The starting design is a 92-residue helical minibinder set against holo-[acyl-carrier-protein] synthase from Helicobacter. All structures and effects on binding described here are computed rather than measured.

Target sequence: MIGIDLVSIDRIENLVKKYQKKFLQRFLNKSEINLVSTNNGYNIQRIAGFYASKEALSKAFGCGIGARLNFHHIKIQKNSNNSPNIKLTKYLKKEFKVKKINISISHDKDYAIATALIKYK

Starting binder: MREKYLKIYKKVLKDEHGYSDKDAKKLAKLLVKALESTAKPASKDDPSITNLTAYKMLLAALKKRPLSPYSGPIVEAFAEGTIGSPSDFNNQ

The two are predicted to dock like this:
């Protein structure tokens, strides 16, 4: 099962300028907000990538973001090699019977693209 | 095999998703880069899929629905508090 999503970096930047932390809190957990925070604000490319990866994962599960899987169920963390990964929580294992989740994020200056690959038990 | 699928993705993005030639070329490269990273095992004990299998799965996903055009206005409504979930199909 594979999911993909793309988001405009300019669009994310405008929303961050307008709503700041309130926007981030709607789809990022506290630890994830820390990962995108800088001394002078926020890393817009990383924010766009995190948004796209959560959407891509919801598409890979086939449900979209909703009652079964909200943005806060999806917990992005950093591997020892600084690549992003999704924490395989008890909730995800129970609800979706997922064995493994792989994600990847790419950007250029215009777009962030994420792919999510899941394997089921 | 990579170059073959780059051309296929570019064509699908132009013909079925409405992107310009320039944007379709950029997006195809981004998609392949992300996909090849996603298909690699995280450790030697993880099961992996071949790059060919991943390319075919991505092609099926691209043909299933448009990349991006529905997420732009929806993410703005989500940010404004008008909707609770931007990927909730917007059943309105």
């Amino acid at each position: 099962m594979i999911g993909i999503d793309l988001v405009s970096i300019d669009r994310i930047e405008n929303l961050v300028k307008k709503y700041q932390k309130k926007f981030l809190q709607r789809f990022l957990n506290k630890s994830e907000i820390n990962l995108v925070s800088t001394n002078n604000g926020y890393n817009i490319q990383r924010i766009a990538g995190f948004y796209a990866s959560k959407e891509a994962l919801s598409k890979a599960f086939g449900c979209g973001i909703g009652a079964r899987l909200n943005f806060h169920h999806i917990k992005i963390q950093k591997n020892s090699n600084n690549s992003p990964n999704i924490k395989l929580t008890k909730y995800l294992k129970k609800e979706f019977k997922v064995k493994k989740i792989n994600i990847s994020i790419s950007h250029d200056k215009d777009y962030a693209i994420a792919t999510a690959l899941i394997k089921y038990k | 095999m990579r170059e073959k699928y780059l051309k296929i993705y570019k064509k699908v993005l132009k013909d079925e998703h409405g992107y310009s030639d320039k944007d379709a070329k950029k997006l195809a490269k981004l998609l392949v880069k992300a996909l090849e990273s996603t298909a690699k095992p995280a450790s030697k004990d993880d099961p992996s899929i071949t790059n060919l299998t991943a390319y075919k799965m991505l092609l099926a996903a691209l043909k299933k629905r448009p990349l991006s055009p529905y997420s732009g206005p929806i993410v703005e409504a989500f940010a404004e508090g008008t909707i609770g979930s931007p990927s909730d199909f917007n059943n309105q």

The binder's second and third helices lie across the target's strands, meeting nonpolar side chains such as Ile4, Ile113 and Leu117 and polar ones such as Asn102 and Ser104. Its fourth helix rests on a helical region of the target that includes Leu15, Tyr19, Phe23 and Arg26.

The first mutant, L31A/L58K, is predicted to come out behind the starting design if tested. In the start, binder Leu31 on the second helix touches target Ile113, and Leu58 on the third touches target Ile4. The mutant cannot be placed reliably, so its contacts are unknown. Trimming one nonpolar side chain and charging another plausibly spoils the fit, but neither swap can be blamed alone.

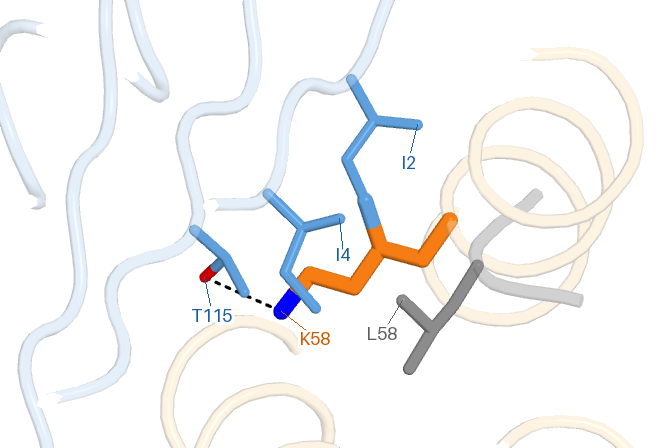
The L58K swap near target Ile2, Ile4 and Thr115, with the old side chain gray, the new one orange and target residues blue. Throughout, dashed lines are the polar contacts of just the one model drawn; only those that persist from model to model count as bonds in the text.

Swapped into the starting design, P41K is predicted to boost binding greatly. Binder Pro41, in the second helix, has no lasting contact with the target, whereas lysine lies against target Asn102 and hydrogen-bonds to the backbone of Ile103. Proline also lacks the amide hydrogen that a helix uses, so its removal may help the helix settle, and indeed contacts shift along it. This mutant becomes the running best.

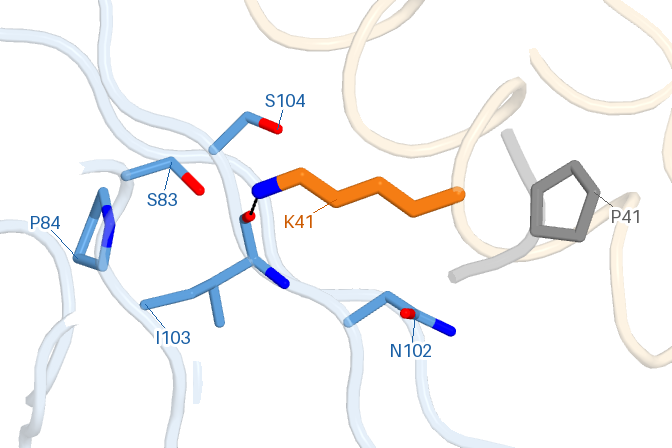
P41K beside target Ser83, Asn102, Ile103 and Ser104.

Carrying V75L, the binder is expected to bind better than the running best. Valine, on the fourth helix, touches target Leu15 and Tyr51, and leucine keeps only Leu15. Next door, however, binder Glu76 gains a salt bridge to target Lys18 and a hydrogen bond to Tyr19. The longer side chain may therefore help by changing how the helix sits. V75L is carried forward.

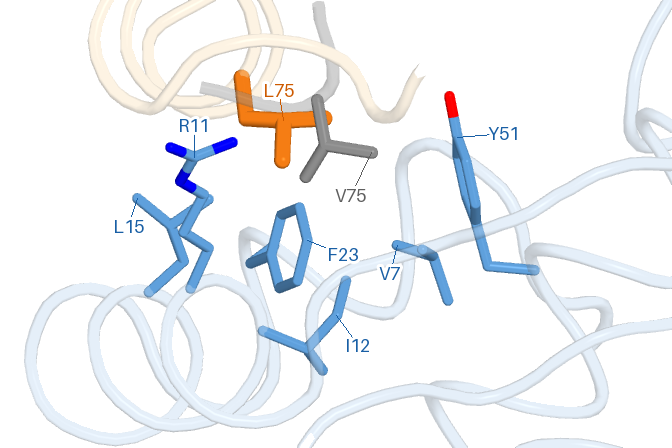
V75L among target Arg11, Leu15, Phe23 and Tyr51.

After L67W, the modelled binder holds the target more loosely than the running best does. Leu67 reaches from a binder loop to target Ile4, Asp5 and Leu6. Tryptophan retains Ile4 and Leu6 but loses Asp5, and binder Glu76 no longer rests against target Tyr19. The broad, rigid ring probably fits this stretch of strand less well, and leucine stays.

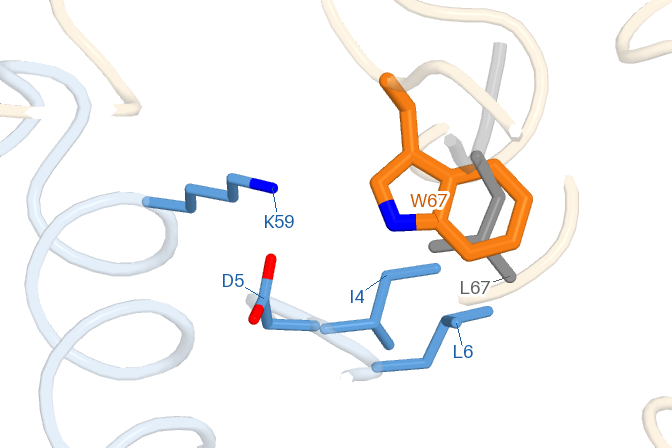
L67W near target Ile4, Asp5, Leu6 and Lys59, with the old binder overlaid on the new pose.

On a computed first look, L27I/S68R seems to help binding. Isoleucine in the second helix meets target Leu6 and Tyr111 just as leucine does, and binder loop residue 68 only grazes Leu6 in either form. These local contacts do not explain the gain. Farther off, binder Lys41 adds hydrogen bonds to target Ser83 and Ser104, and binder Thr38 to the target backbone at Thr115. Both swaps join the running best, their separate contributions unknown.

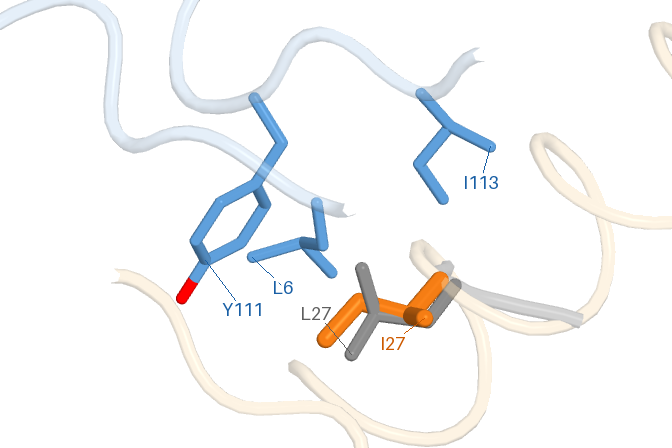
L27I beside target Leu6, Tyr111 and Ile113.

If L75V/E76I is tested, it is predicted to fall behind the running best. Valine at binder position 75 touches target Arg11 and Tyr51 as well as Leu15. Isoleucine at 76 finds no stable partner, giving up glutamate's salt bridge to target Lys18 and hydrogen bond to Tyr19. That loss is a likely cost, although the mutant also undoes the favorable V75L. Neither swap is kept.

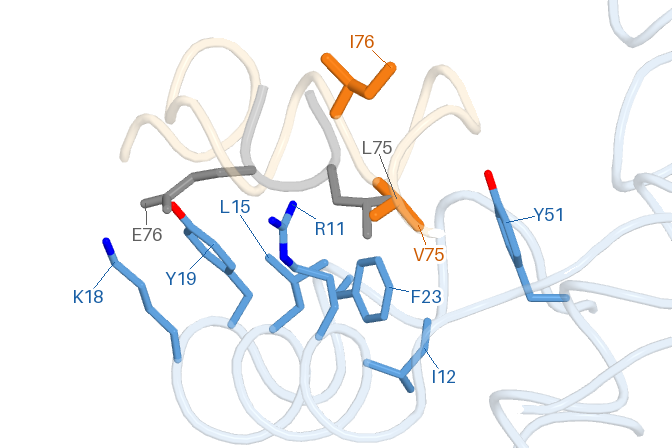
L75V/E76I facing target Arg11, Leu15, Lys18, Tyr19 and Tyr51.

Introduced into the running best, T38N leaves predicted binding essentially unaltered. Binder Thr38, on the second helix, hydrogen-bonds to target Ser104 and Thr115 while touching Asn102 and Leu117. Asparagine occupies the same site, bonding to Thr115 and the backbone of Asn102. One small polar group apparently substitutes for another against these strands. Threonine is retained.

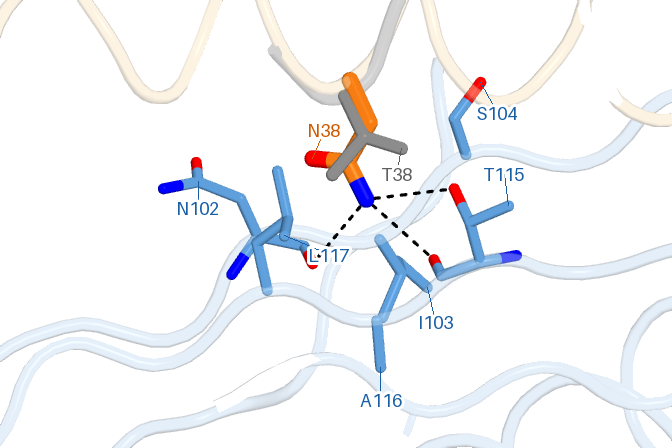
T38N against target Asn102, Ser104, Thr115 and Leu117.

With F78M, the binder is computed to bind much like the running best. Phe78, on its fourth helix, nestles among target Phe23, Arg26, Phe27 and Phe71. Methionine still reaches those phenylalanines, adds Tyr51 and preserves the backbone hydrogen bond to Arg26. This aromatic patch seems to accept a flexible nonpolar chain in place of a ring. Phe78 stays.

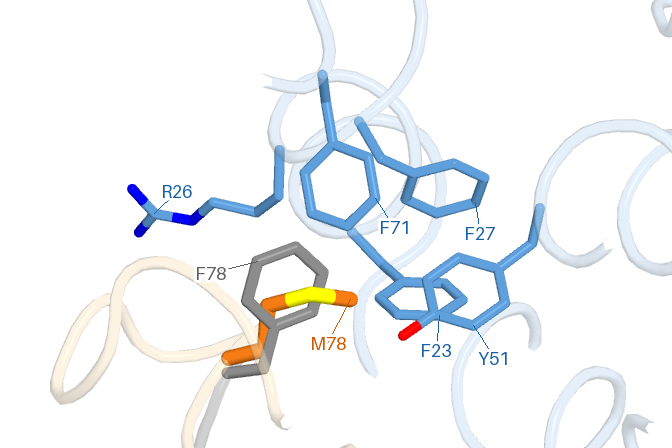
F78M among target Phe23, Arg26, Phe27, Tyr51 and Phe71.

After L58A/E76D, the binder is expected to hold on about as tightly as the running best. Alanine only brushes target Ile2 and Ile4, where leucine sits firmly on Ile4, but binder Leu31 now reaches Ile4 and may compensate. Aspartate gives up glutamate's broader packing yet keeps the salt bridge to target Lys18 and the hydrogen bond to Tyr19, suggesting that those polar links matter more. The pair is not adopted.

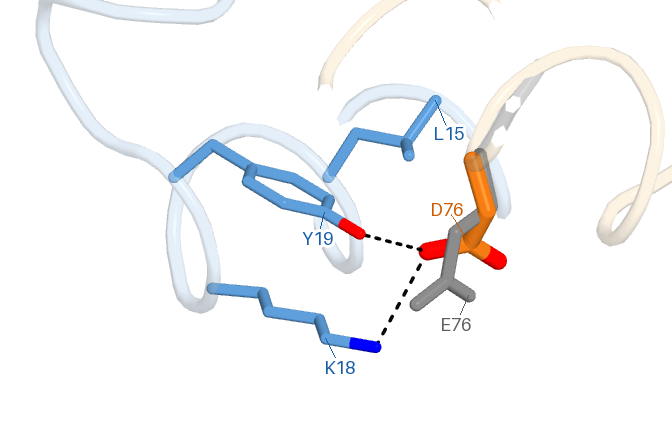
E76D beside target Leu15, Lys18 and Tyr19.

In the calculation, D45N seems neutral for binding. Binder Asp45, at the end of the second helix, forms a salt bridge with target Lys100 and a backbone hydrogen bond to Lys119. Uncharged asparagine scarcely reaches either lysine. The ion pair evidently adds little, perhaps because water competes for it, and the running best is unchanged.

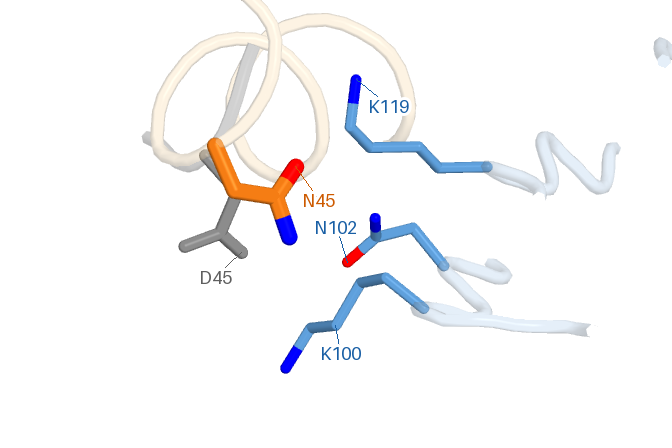
D45N near target Lys100, Asn102 and Lys119.

Put to a test, K41Q/E76D is expected to come out level with the running best. Glutamine keeps lysine's hydrogen bonds to target Ser83 and Ser104 and its contact with Asn102, losing the bond to the Ile103 backbone. Aspartate again engages target Lys18 and Tyr19. Each replacement preserves much of the original polar chemistry, which may explain the tie. Neither is carried forward.

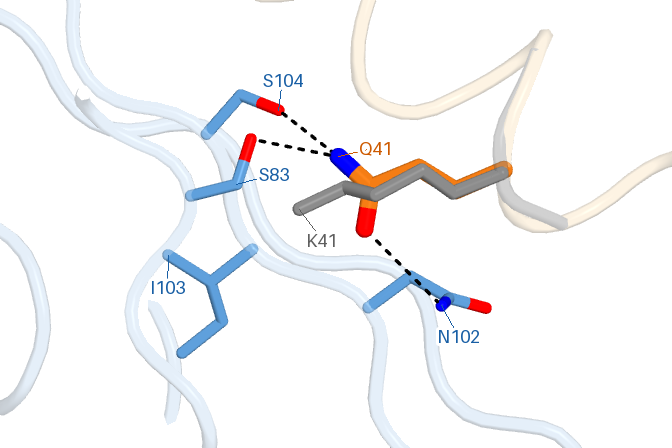
K41Q beside target Ser83, Asn102, Ile103 and Ser104.

Placed in the running best, the D23Y swap makes no appreciable difference to modelled binding. Binder Asp23, early in the second helix, hydrogen-bonds to target Tyr111, while tyrosine leans against that residue instead. A polar link and a ring contact appear to be worth about the same here, and aspartate remains.

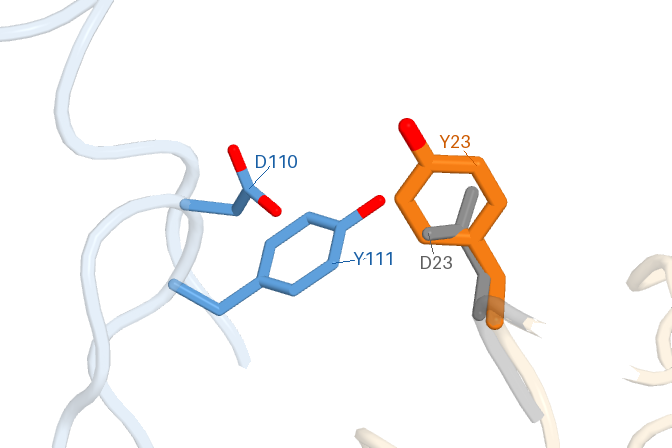
D23Y next to target Asp110 and Tyr111.

Carrying D45E, the binder is predicted to match the running best. The longer acid keeps the salt bridge to target Lys100 and also lies along that side chain, but the backbone hydrogen bond to target Lys119 disappears. Together with the asparagine mutant, this suggests that binder position 45 is fairly indifferent to both length and loss of charge. Asp45 stays.

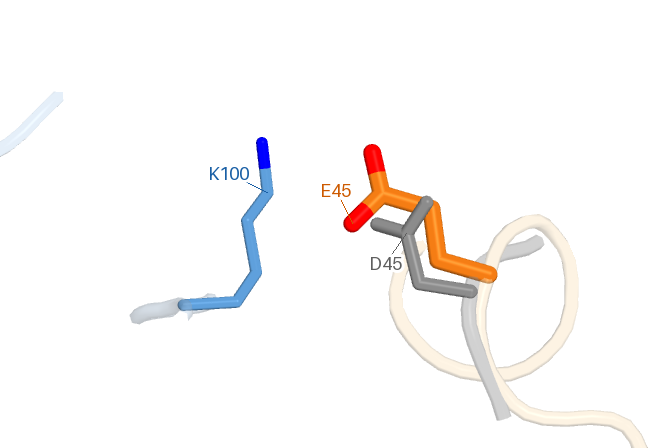
D45E alongside target Lys100.

After K41Q alone, the computed hold on the target is about as tight as that of the running best. Here glutamine touches target Asn102 without any of lysine's hydrogen bonds to Ser83, Ile103 or Ser104. The large gain from P41K therefore probably owes more to removing proline, or to reaching Asn102, than to those bonds or the positive charge. Lysine is retained.

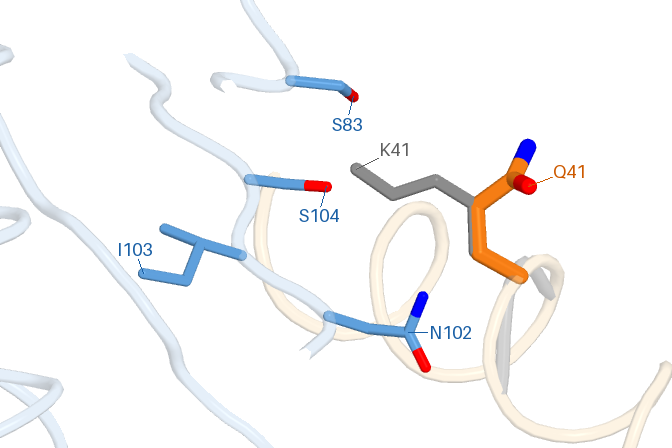
The single swap K41Q with target Ser83, Asn102, Ile103 and Ser104.

Judged by prediction, D23L/E76I seems to hurt binding. Leucine trades aspartate's hydrogen bond to target Tyr111 for a nonpolar contact. Isoleucine again abandons target Leu15, Lys18 and Tyr19, and binder Leu75 also slips off Leu15. Since position 23 tolerates tyrosine and both mutants containing E76I fare worse, the loss of the acid at 76 is the likelier cause, though it is never tried alone. The pair is set aside.

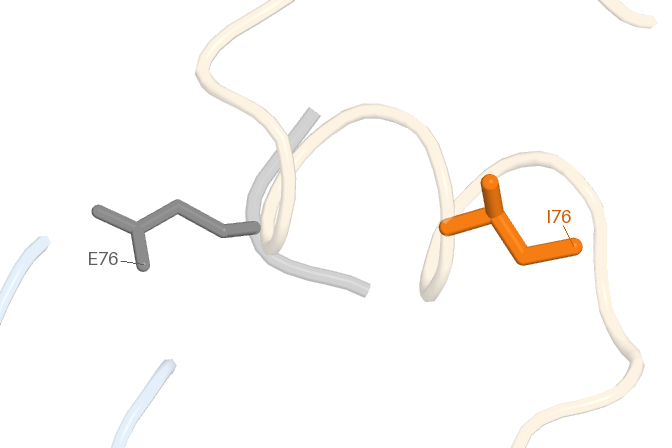
E76I with the old binder overlaid on the new pose and no target residue near enough to draw.

If S37A/A60K is tested, its predicted place is level with the running best. Binder Ser37, on the second helix, hydrogen-bonds to target Ser104, which alanine merely skims. Position 60, on the third helix, makes no persistent target contact as alanine or lysine. The serine's bond seems dispensable, possibly because binder Thr38 and Lys41 also engage Ser104. Neither swap is kept.

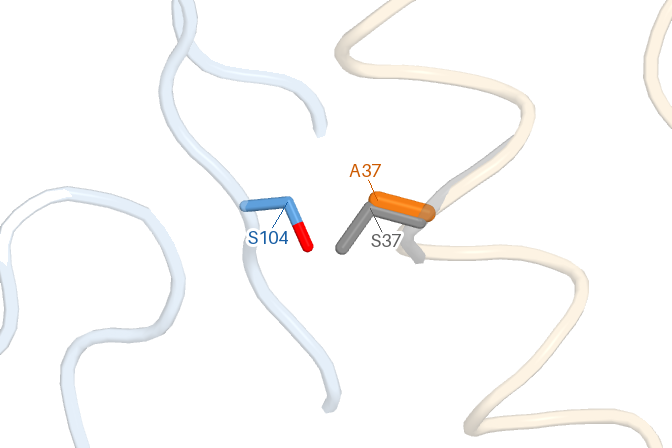
S37A beside target Ser104.

The best design overall is thus the start with L27I/P41K/S68R/V75L. It is predicted to bind far better than the start, and its interface is modelled with confidence.

Final binder: MREKYLKIYKKVLKDEHGYSDKDAKKIAKLLVKALESTAKKASKDDPSITNLTAYKMLLAALKKRPLRPYSGPILEAFAEGTIGSPSDFNNQ

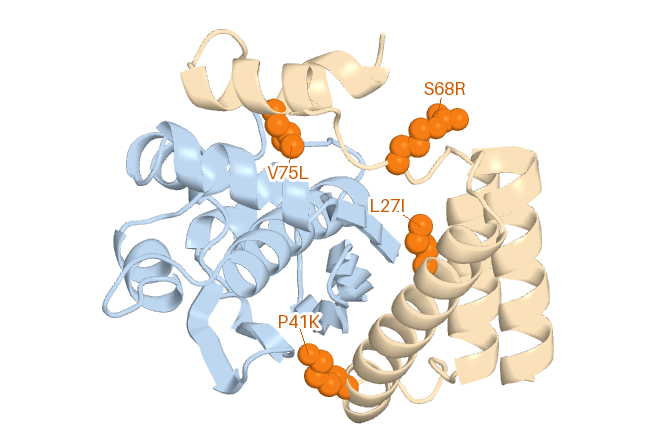
The whole final complex, with the target pale blue, the binder pale orange and the side chains that differ from the start as orange spheres.

Along this target's strands, the predictions favor a helix with no proline at binder position 41, where lysine or glutamine reaches target Asn102, and a small hydrogen-bonding residue, threonine or asparagine, at 38. Nonpolar binder residues at 27, 30, 31, 58 and 67 cover the surface around target Ile4, Leu6 and Ile113. Leucine is preferred to tryptophan at 67, and Ile27 with Arg68 is favored as a pair. Alanine appears tolerable at 58, but lysine there combined with alanine at 31 is best avoided.

Against the target's helices, the predictions favor leucine over valine at binder position 75, a sizable nonpolar residue such as phenylalanine or methionine at 78, and an acid rather than isoleucine at 76 to engage target Lys18 and Tyr19. Binder positions 23, 37, 45 and 60 appear to leave more freedom.